User: The target is a PsbP C-terminal domain-containing protein from Flavobacteriales, possibly just one domain of it: MKTIKLFSVTLLISIFLTTCDATKIVNPNFNQKILFEAGYINFAWGKVHTGFLIDSVGNVFCYNLPQHWNNIDSLNQISEQAMDANLSQTNGVCLTINLAELKSKLPLLSNASRATTTKPKNEMNDAGVSYYLGYTFNNQTKIYKQVLLKQTGDWAINNNSKAAEDLETWLFSISQQLNNLR

The starting binder is a nanobody, numbered sequentially along its chain: QVQLQESGGGLVQAGGSLRLSCAASGRTSSIATMGWFRQAPGKEREFVAAVILQFGLAYYADSVKGRFTISRDNAKNTVFLQMNSLKPEDTAVYYCAGKGELDPGPSPEDYDYWGKGTQVTVSS

This is the structural model for those sequences.
Amino acid sequence: MKTIKLFSVTLLISIFLTTCDATKIVNPNFNQKILFEAGYINFAWGKVHTGFLIDSVGNVFCYNLPQHWNNIDSLNQISEQAMDANLSQTNGVCLTINLAELKSKLPLLSNASRATTTKPKNEMNDAGVSYYLGYTFNNQTKIYKQVLLKQTGDWAINNNSKAAEDLETWLFSISQQLNNLR
Amino acid sequence: QVQLQESGGGLVQAGGSLRLSCAASGRTSSIATMGWFRQAPGKEREFVAAVILQFGLAYYADSVKGRFTISRDNAKNTVFLQMNSLKPEDTAVYYCAGKGELDPGPSPEDYDYWGKGTQVTVSS
Repeated sequence: MKTIKLFSVTLLISIFLTTCDATKIVNPNFNQKILFEAGYINFAWGKVHTGFLIDSVGNVFCYNLPQHWNNIDSLNQISEQAMDANLSQTNGVCLTINLAELKSKLPLLSNASRATTTKPKNEMNDAGVSYYLGYTFNNQTKIYKQVLLKQTGDWAINNNSKAAEDLETWLFSISQQLNNLR
Repeated sequence: QVQLQESGGGLVQAGGSLRLSCAASGRTSSIATMGWFRQAPGKEREFVAAVILQFGLAYYADSVKGRFTISRDNAKNTVFLQMNSLKPEDTAVYYCAGKGELDPGPSPEDYDYWGKGTQVTVSS
């Protein structure tokens, strides 16, 4: 039985591809394993830390209360090794996404990665944080850089791109699919 | 590997304010949560506040809620404890602590890294 969650959910859905080349951007052997993450964390009302990682071939790996979760550093970076360790903390594949659908999101991630974010704004207390993330990857250093797409709850942060808004809407829809399977 | 260094302690009159700082150095990427504990003479170490560094989520003991504020500057690997409306019962050695897990629980046993402490004395 789920407890009541407060959402500040708005709005608007735009299905939107940026160019005629969007479907050709990424092959299945993309250099990075993990592309996206979303989740929720709140320890004010008991312990809640749930979320998912999306890999480059459309697997969604769910996690719940991971014990040894590796975090980004002060440069918003996480190594491939640390990300692989996080992946091992998941409960395996909980959903799969059509590969064409996933590939259509990659131009949006590229656009969002170049945008600025707003400063964190304290909007709530003890509501926790929902986070929506993308990752870029440097193939020489084997280091991911986290792209903040949206954060809601106690500390709100927006990415200043329409691409990030569309990605957050898409990731939220995946979280809703996961909730309906429970 | 991880070193925590507190500063900002001292003597202050009741009703006053102090700001504590804790700088982390070394392998700081292994720290997800930082916080403050305190220990008065003859008492056990007790939880004061903690912050989940990535998200800024802050948690407080009931005895300090509304008077103390924890914050962080991730670029400098530093957390702060702003202590307002200080009372004589706030007198203690204040310890900075850190852990690799996100859970900001109040048990000292769950924290892996500790500073040497800084004395805060509140006179009446």

Where do they meet?

Expert: The nanobody's CDR2 and CDR3 loops cover target strand residues Ile41, Val129 and Tyr131, plus loop residues including Phe43, Lys47, Trp69 and Trp155. All structures and outcomes here are computed, with no experiment behind them. Each candidate is compared with the baseline, the best design so far.

User: What does Gly56 to Ser in CDR2 do?

Expert: Computed binding is essentially unchanged, so Gly56 stays. Serine keeps the backbone hydrogen bond to target Trp155 and adds some packing against it, apparently too little to matter.

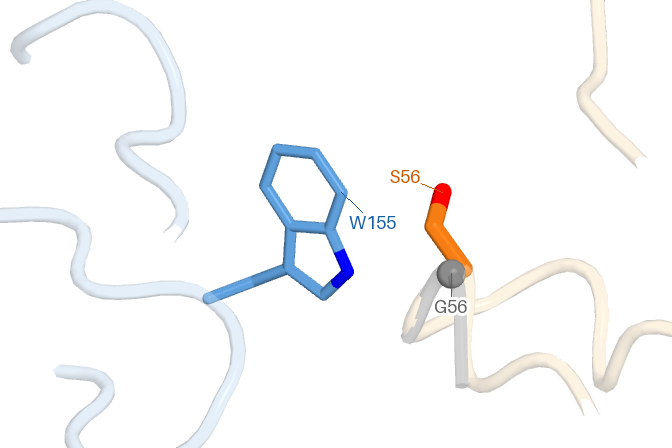
Gly56 to Ser beside Trp155, with the old side chain gray, the new one orange and target residues blue. In every panel, a dashed line is a polar contact in that particular model; the text follows the consensus of the predictions, so the two can differ.

User: And its neighbor, Phe55 to Ile?

Expert: It scores far below the baseline, with no reliable pose. Phe55 lies against target Ile41, Val129 and Tyr131. Isoleucine is also hydrophobic, but probably cannot cover this patch as a flat ring does.

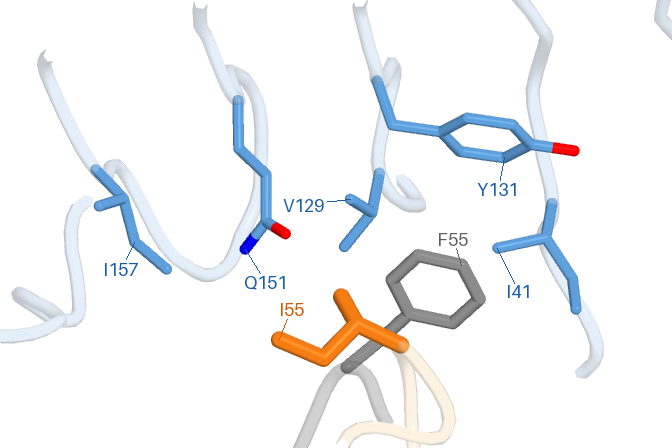
Phe55 to Ile near target Ile41, Val129 and Tyr131.

User: What about Gly100 to His with Asp103 to Tyr, in CDR3?

Expert: The pair is predicted to bind more tightly and becomes the baseline. Position 100 only grazes target Trp69 before and after. Tyr103 gives up aspartate's salt bridge to target Lys47 but still packs against Lys47 and Phe43. A ring may suit their nonpolar surfaces, though neither mutation can be credited alone.

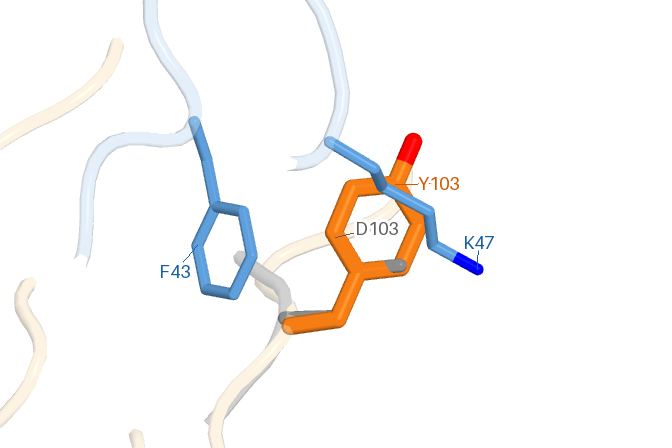
Asp103 to Tyr beside target Phe43 and Lys47.

User: Then Tyr103 to Arg?

Expert: Computed binding drops sharply, and the nanobody cannot be placed with confidence. Aspartate and tyrosine both fit beside target Lys47, so arginine's positive charge may be repelled there.

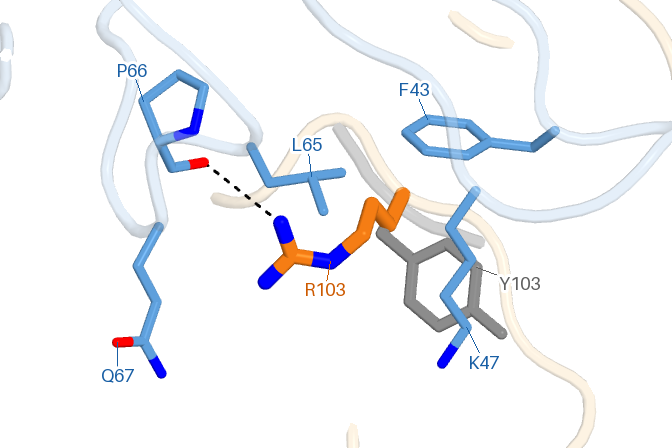
Tyr103 to Arg near target Phe43, Lys47 and Gln67.

User: How does Ala32 to Leu in CDR1 fare with Ile52 to Arg in CDR2?

Expert: The calculation strongly disfavors them and finds no dependable pose. Ala32 only brushes target Asn71, while Ile52 rests on Phe43. A charge at that hydrophobic contact could be costly, but so could leucine's bulk.

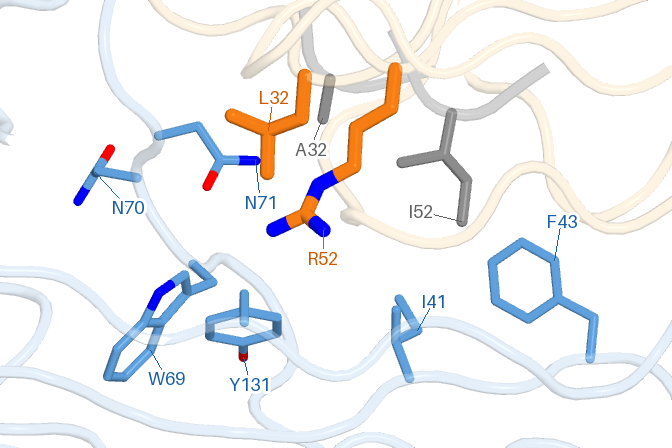
Ile52 to Arg and Ala32 to Leu near target Phe43 and Asn71.

User: Leu57 to Lys, together with Glu101 to Ser in CDR3?

Expert: This candidate is predicted to bind far more weakly, and its placement is uncertain. Leu57 packs against target Gly128, Val129 and Asp154, whereas Glu101 hardly reaches Gln67 and His68. Lysine might seem to suit Asp154, yet could be a poor partner for Val129. The serine's share is unknown.

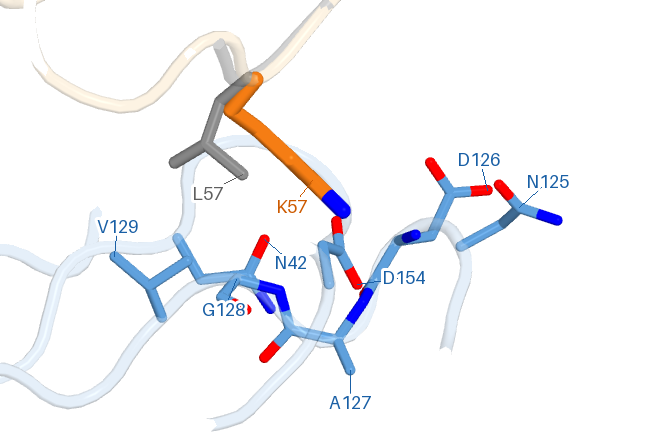
Leu57 to Lys, overlaid on the baseline pose, near target Gly128, Val129 and Asp154.

User: What happens with Gln54 to Trp in CDR2?

Expert: It scores far lower, without a convincing pose. Gln54 sits against target Ile72, where the large, rigid indole may not fit.

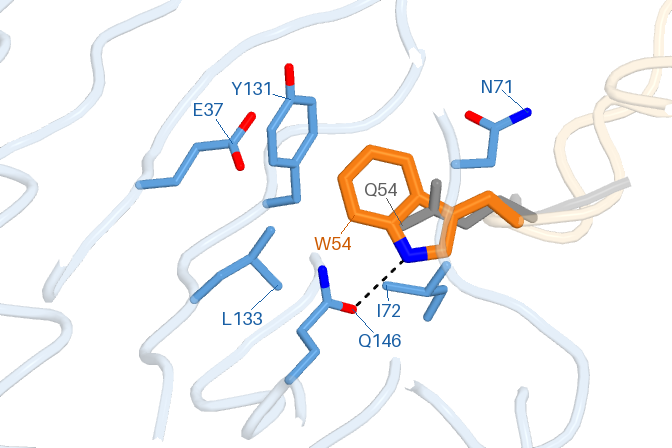
Gln54 to Trp near target Ile72, Tyr131 and Gln146.

User: And Glu101 to Val with Tyr103 to Leu?

Expert: They are predicted to impair binding severely, leaving no trustworthy pose. The ring against target Phe43 and Lys47 goes, as does the acid near His68. Either loss could be responsible.

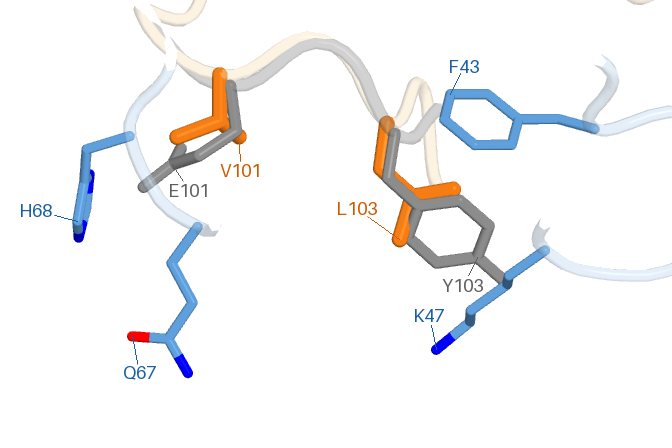
Tyr103 to Leu and Glu101 to Val near target Phe43, Lys47, Gln67 and His68.

User: Phe55 to Ser plus Tyr59 to Ser, both in CDR2?

Expert: Computed binding falls steeply, and no clear pose emerges. Tyr59 packs against target Phe43 and Ala44 and hydrogen-bonds to the Phe43 backbone. Serines are probably too short to replace either it or Phe55.

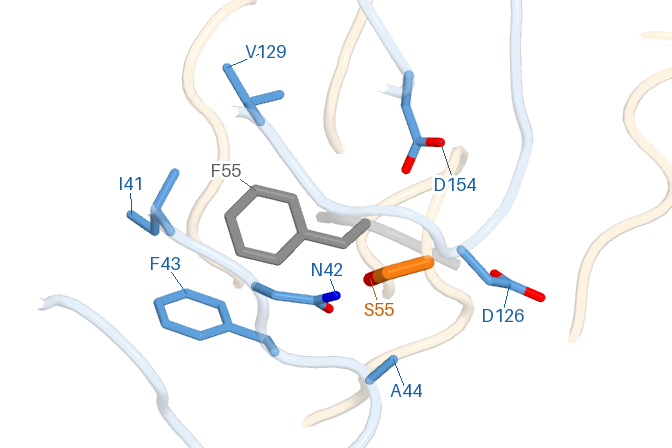
Phe55 to Ser near target Ile41 and Val129.

User: What of Leu102 to Ile and Pro104 to Ile in CDR3?

Expert: The pair scores far below the baseline, with its position unresolved. In the baseline, Leu102 contacts target Ile41, Phe43 and His49, and Pro104 contacts Phe43. Both replacements are hydrophobic, which suggests a problem of shape.

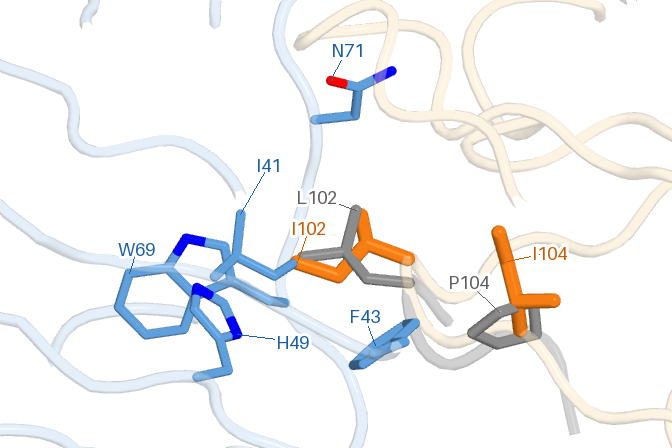
Leu102 to Ile and Pro104 to Ile near target Ile41, Phe43 and His49.

User: Ile52 to Pro with Tyr103 to Phe?

Expert: They are heavily disfavored by the calculation and yield no credible pose. Both original residues touch target Phe43. Proline may distort CDR2, or the tyrosine hydroxyl may matter; this candidate cannot separate the two.

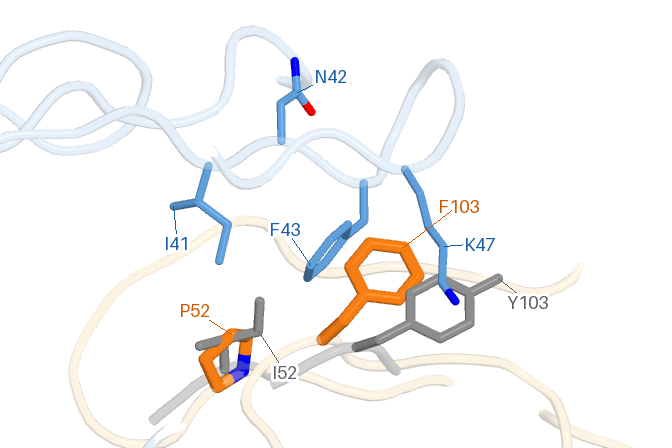
Tyr103 to Phe and Ile52 to Pro, overlaid on the baseline pose, near target Phe43 and Lys47.

User: And Pro104 to Ile alone?

Expert: It is predicted to bind far more weakly, again without a reliable pose, so it could account for the earlier result with Ile102. Proline probably both fits against target Phe43 and holds CDR3 in shape.

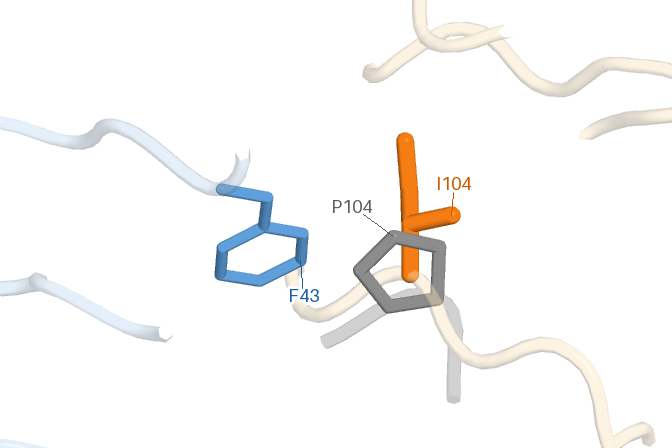
Pro104 to Ile beside target Phe43.

User: What does Leu57 to Ser do?

Expert: Computed binding goes down. Leucine's packing against target Gly128, Val129 and Asp154 shrinks to glancing contact with Val129 and Trp155, suggesting that this spot needs more nonpolar bulk.

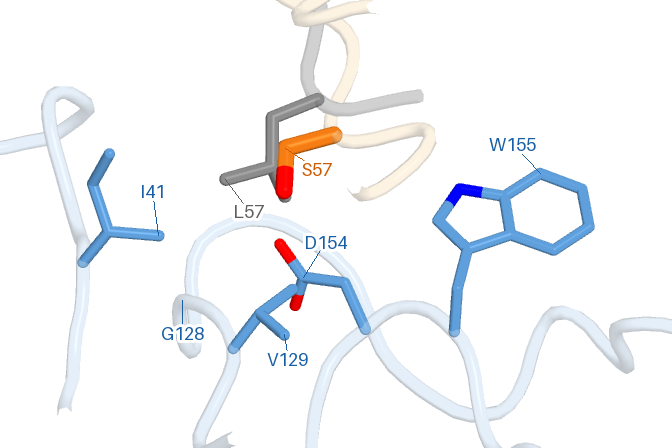
Leu57 to Ser near target Gly128, Val129, Asp154 and Trp155.

User: How about Gly56 to Tyr?

Expert: It is predicted to improve binding and becomes the baseline. The backbone hydrogen bond to target Trp155 persists, and the ring now packs against Pro120, Trp155 and Ile157. Binder Gln54 also gains a hydrogen bond to target Gln146. Tyrosine seems to reach hydrophobic surface that serine cannot.

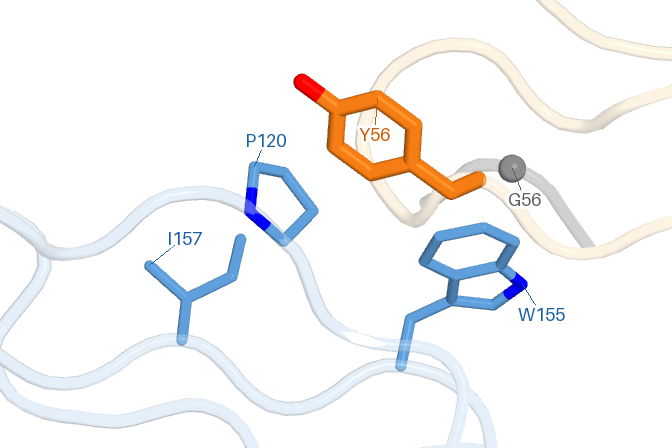
Gly56 to Tyr beside target Pro120, Trp155 and Ile157.

User: Phe55 to Asn?

Expert: It scores far lower. Asparagine retains the baseline's backbone hydrogen bond to target Gln151 and the Val129 contact, but loses Ile41 and Tyr131. The bond from binder Gln54 to Gln146 also disappears. New contacts elsewhere, including a salt bridge from binder Lys65 to target Asp126, apparently cannot replace the ring.

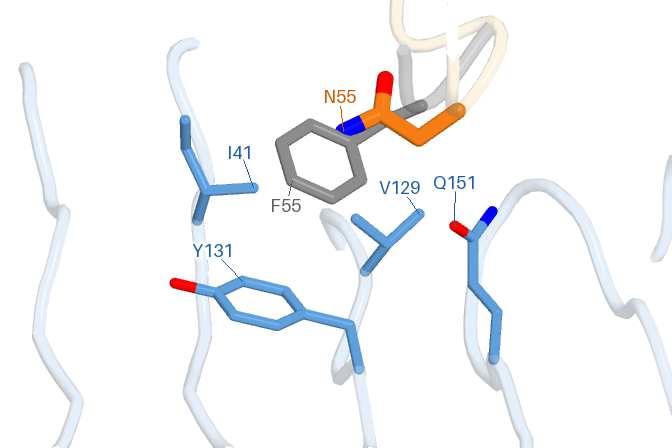
Phe55 to Asn near target Ile41, Val129, Tyr131 and Gln151.

User: And Leu102 to Tyr?

Expert: Computed binding holds about level, so Leu102 stays. In this baseline, leucine touches target Ile41, Phe43, Trp69 and Asn71. Tyrosine keeps these and adds His49, while binder Ile31 gains a backbone hydrogen bond to Asn71. The contacts don't explain why nothing improves.

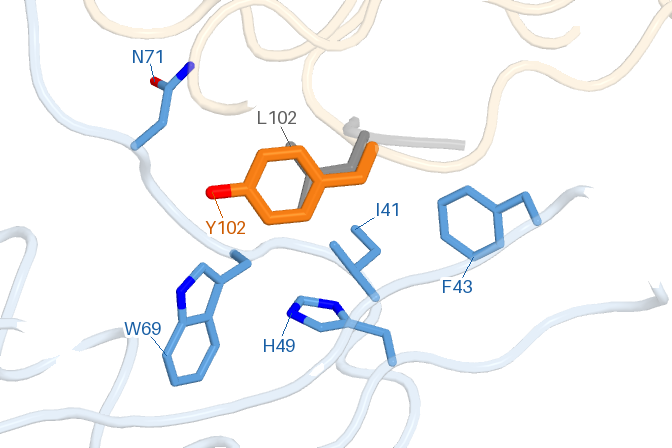
Leu102 to Tyr among target Ile41, Phe43, His49, Trp69 and Asn71.

User: What about Tyr59 to Phe?

Expert: It is predicted to bind far more weakly. The ring still touches target Phe43, but the hydrogen bond to its backbone and the Ala44 contact vanish. Binder Ile52, Tyr56 and Tyr103 lose contact with target Phe43, Ile157 and Lys47, respectively, despite new hydrogen bonds to Asn71 and His49. The hydroxyl seems to anchor the wider interface.

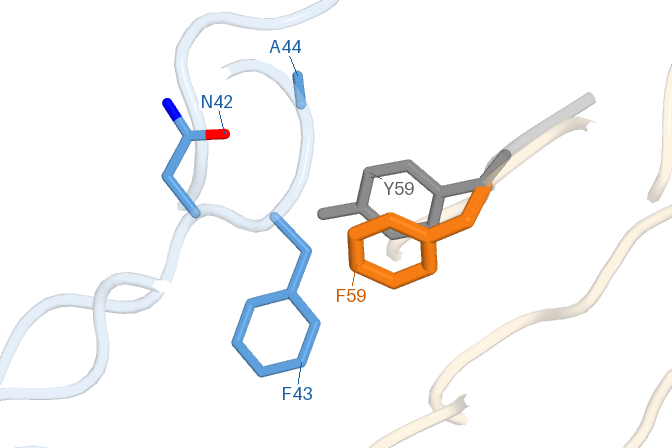
Tyr59 to Phe beside target Asn42, Phe43 and Ala44.

User: Glu101 to Tyr with Tyr103 to Arg?

Expert: The calculation strongly disfavors the pair. Tyr101 exchanges glutamate's hydrogen bond to target His68 for packing on His68, Trp69 and Asn70. Arg103 leaves Phe43 and Lys47 to hydrogen-bond with Gln67, consistent with repulsion from the lysine. Binder Leu57 also replaces Leu102 against target Ile41. Arginine is the likelier cause, since it scores poorly alone.

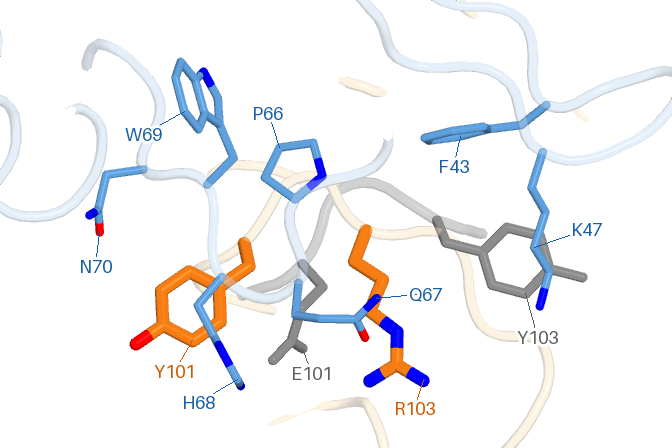
Glu101 to Tyr and Tyr103 to Arg near target Phe43, Lys47, Gln67 and His68.

User: Which design comes out best?

Expert: The one carrying Gly56 to Tyr, Gly100 to His and Asp103 to Tyr. It has a confidently modelled interface and is predicted to bind far more tightly than the start: QVQLQESGGGLVQAGGSLRLSCAASGRTSSIATMGWFRQAPGKEREFVAAVILQFYLAYYADSVKGRFTISRDNAKNTVFLQMNSLKPEDTAVYYCAGKHELYPGPSPEDYDYWGKGTQVTVSS

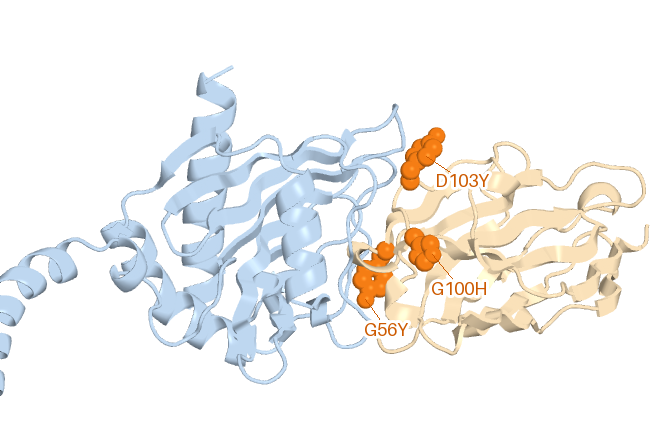
The final complex, with the target pale blue, the binder pale orange and side chains that differ from the start as orange spheres.

User: What does this target want from a binder?

Expert: The predictions favor well-fitted rings and nonpolar side chains. In CDR2, that means Phe55 on target Ile41, Val129 and Tyr131, Tyr56 against Pro120, Trp155 and Ile157, and Leu57 on Val129. Target Phe43 is the hub, surrounded by binder Ile52, Tyr59, Leu102, Tyr103 and Pro104. Position 59 appears to need tyrosine's hydroxyl, while 102 accepts leucine or tyrosine. Tyr103 is favored together with His100, even without the salt bridge.

The predictions disfavor losing the ring at 55, serine at 57, tryptophan at 54, isoleucine in place of Pro104, and arginine at 103 beside target Lys47.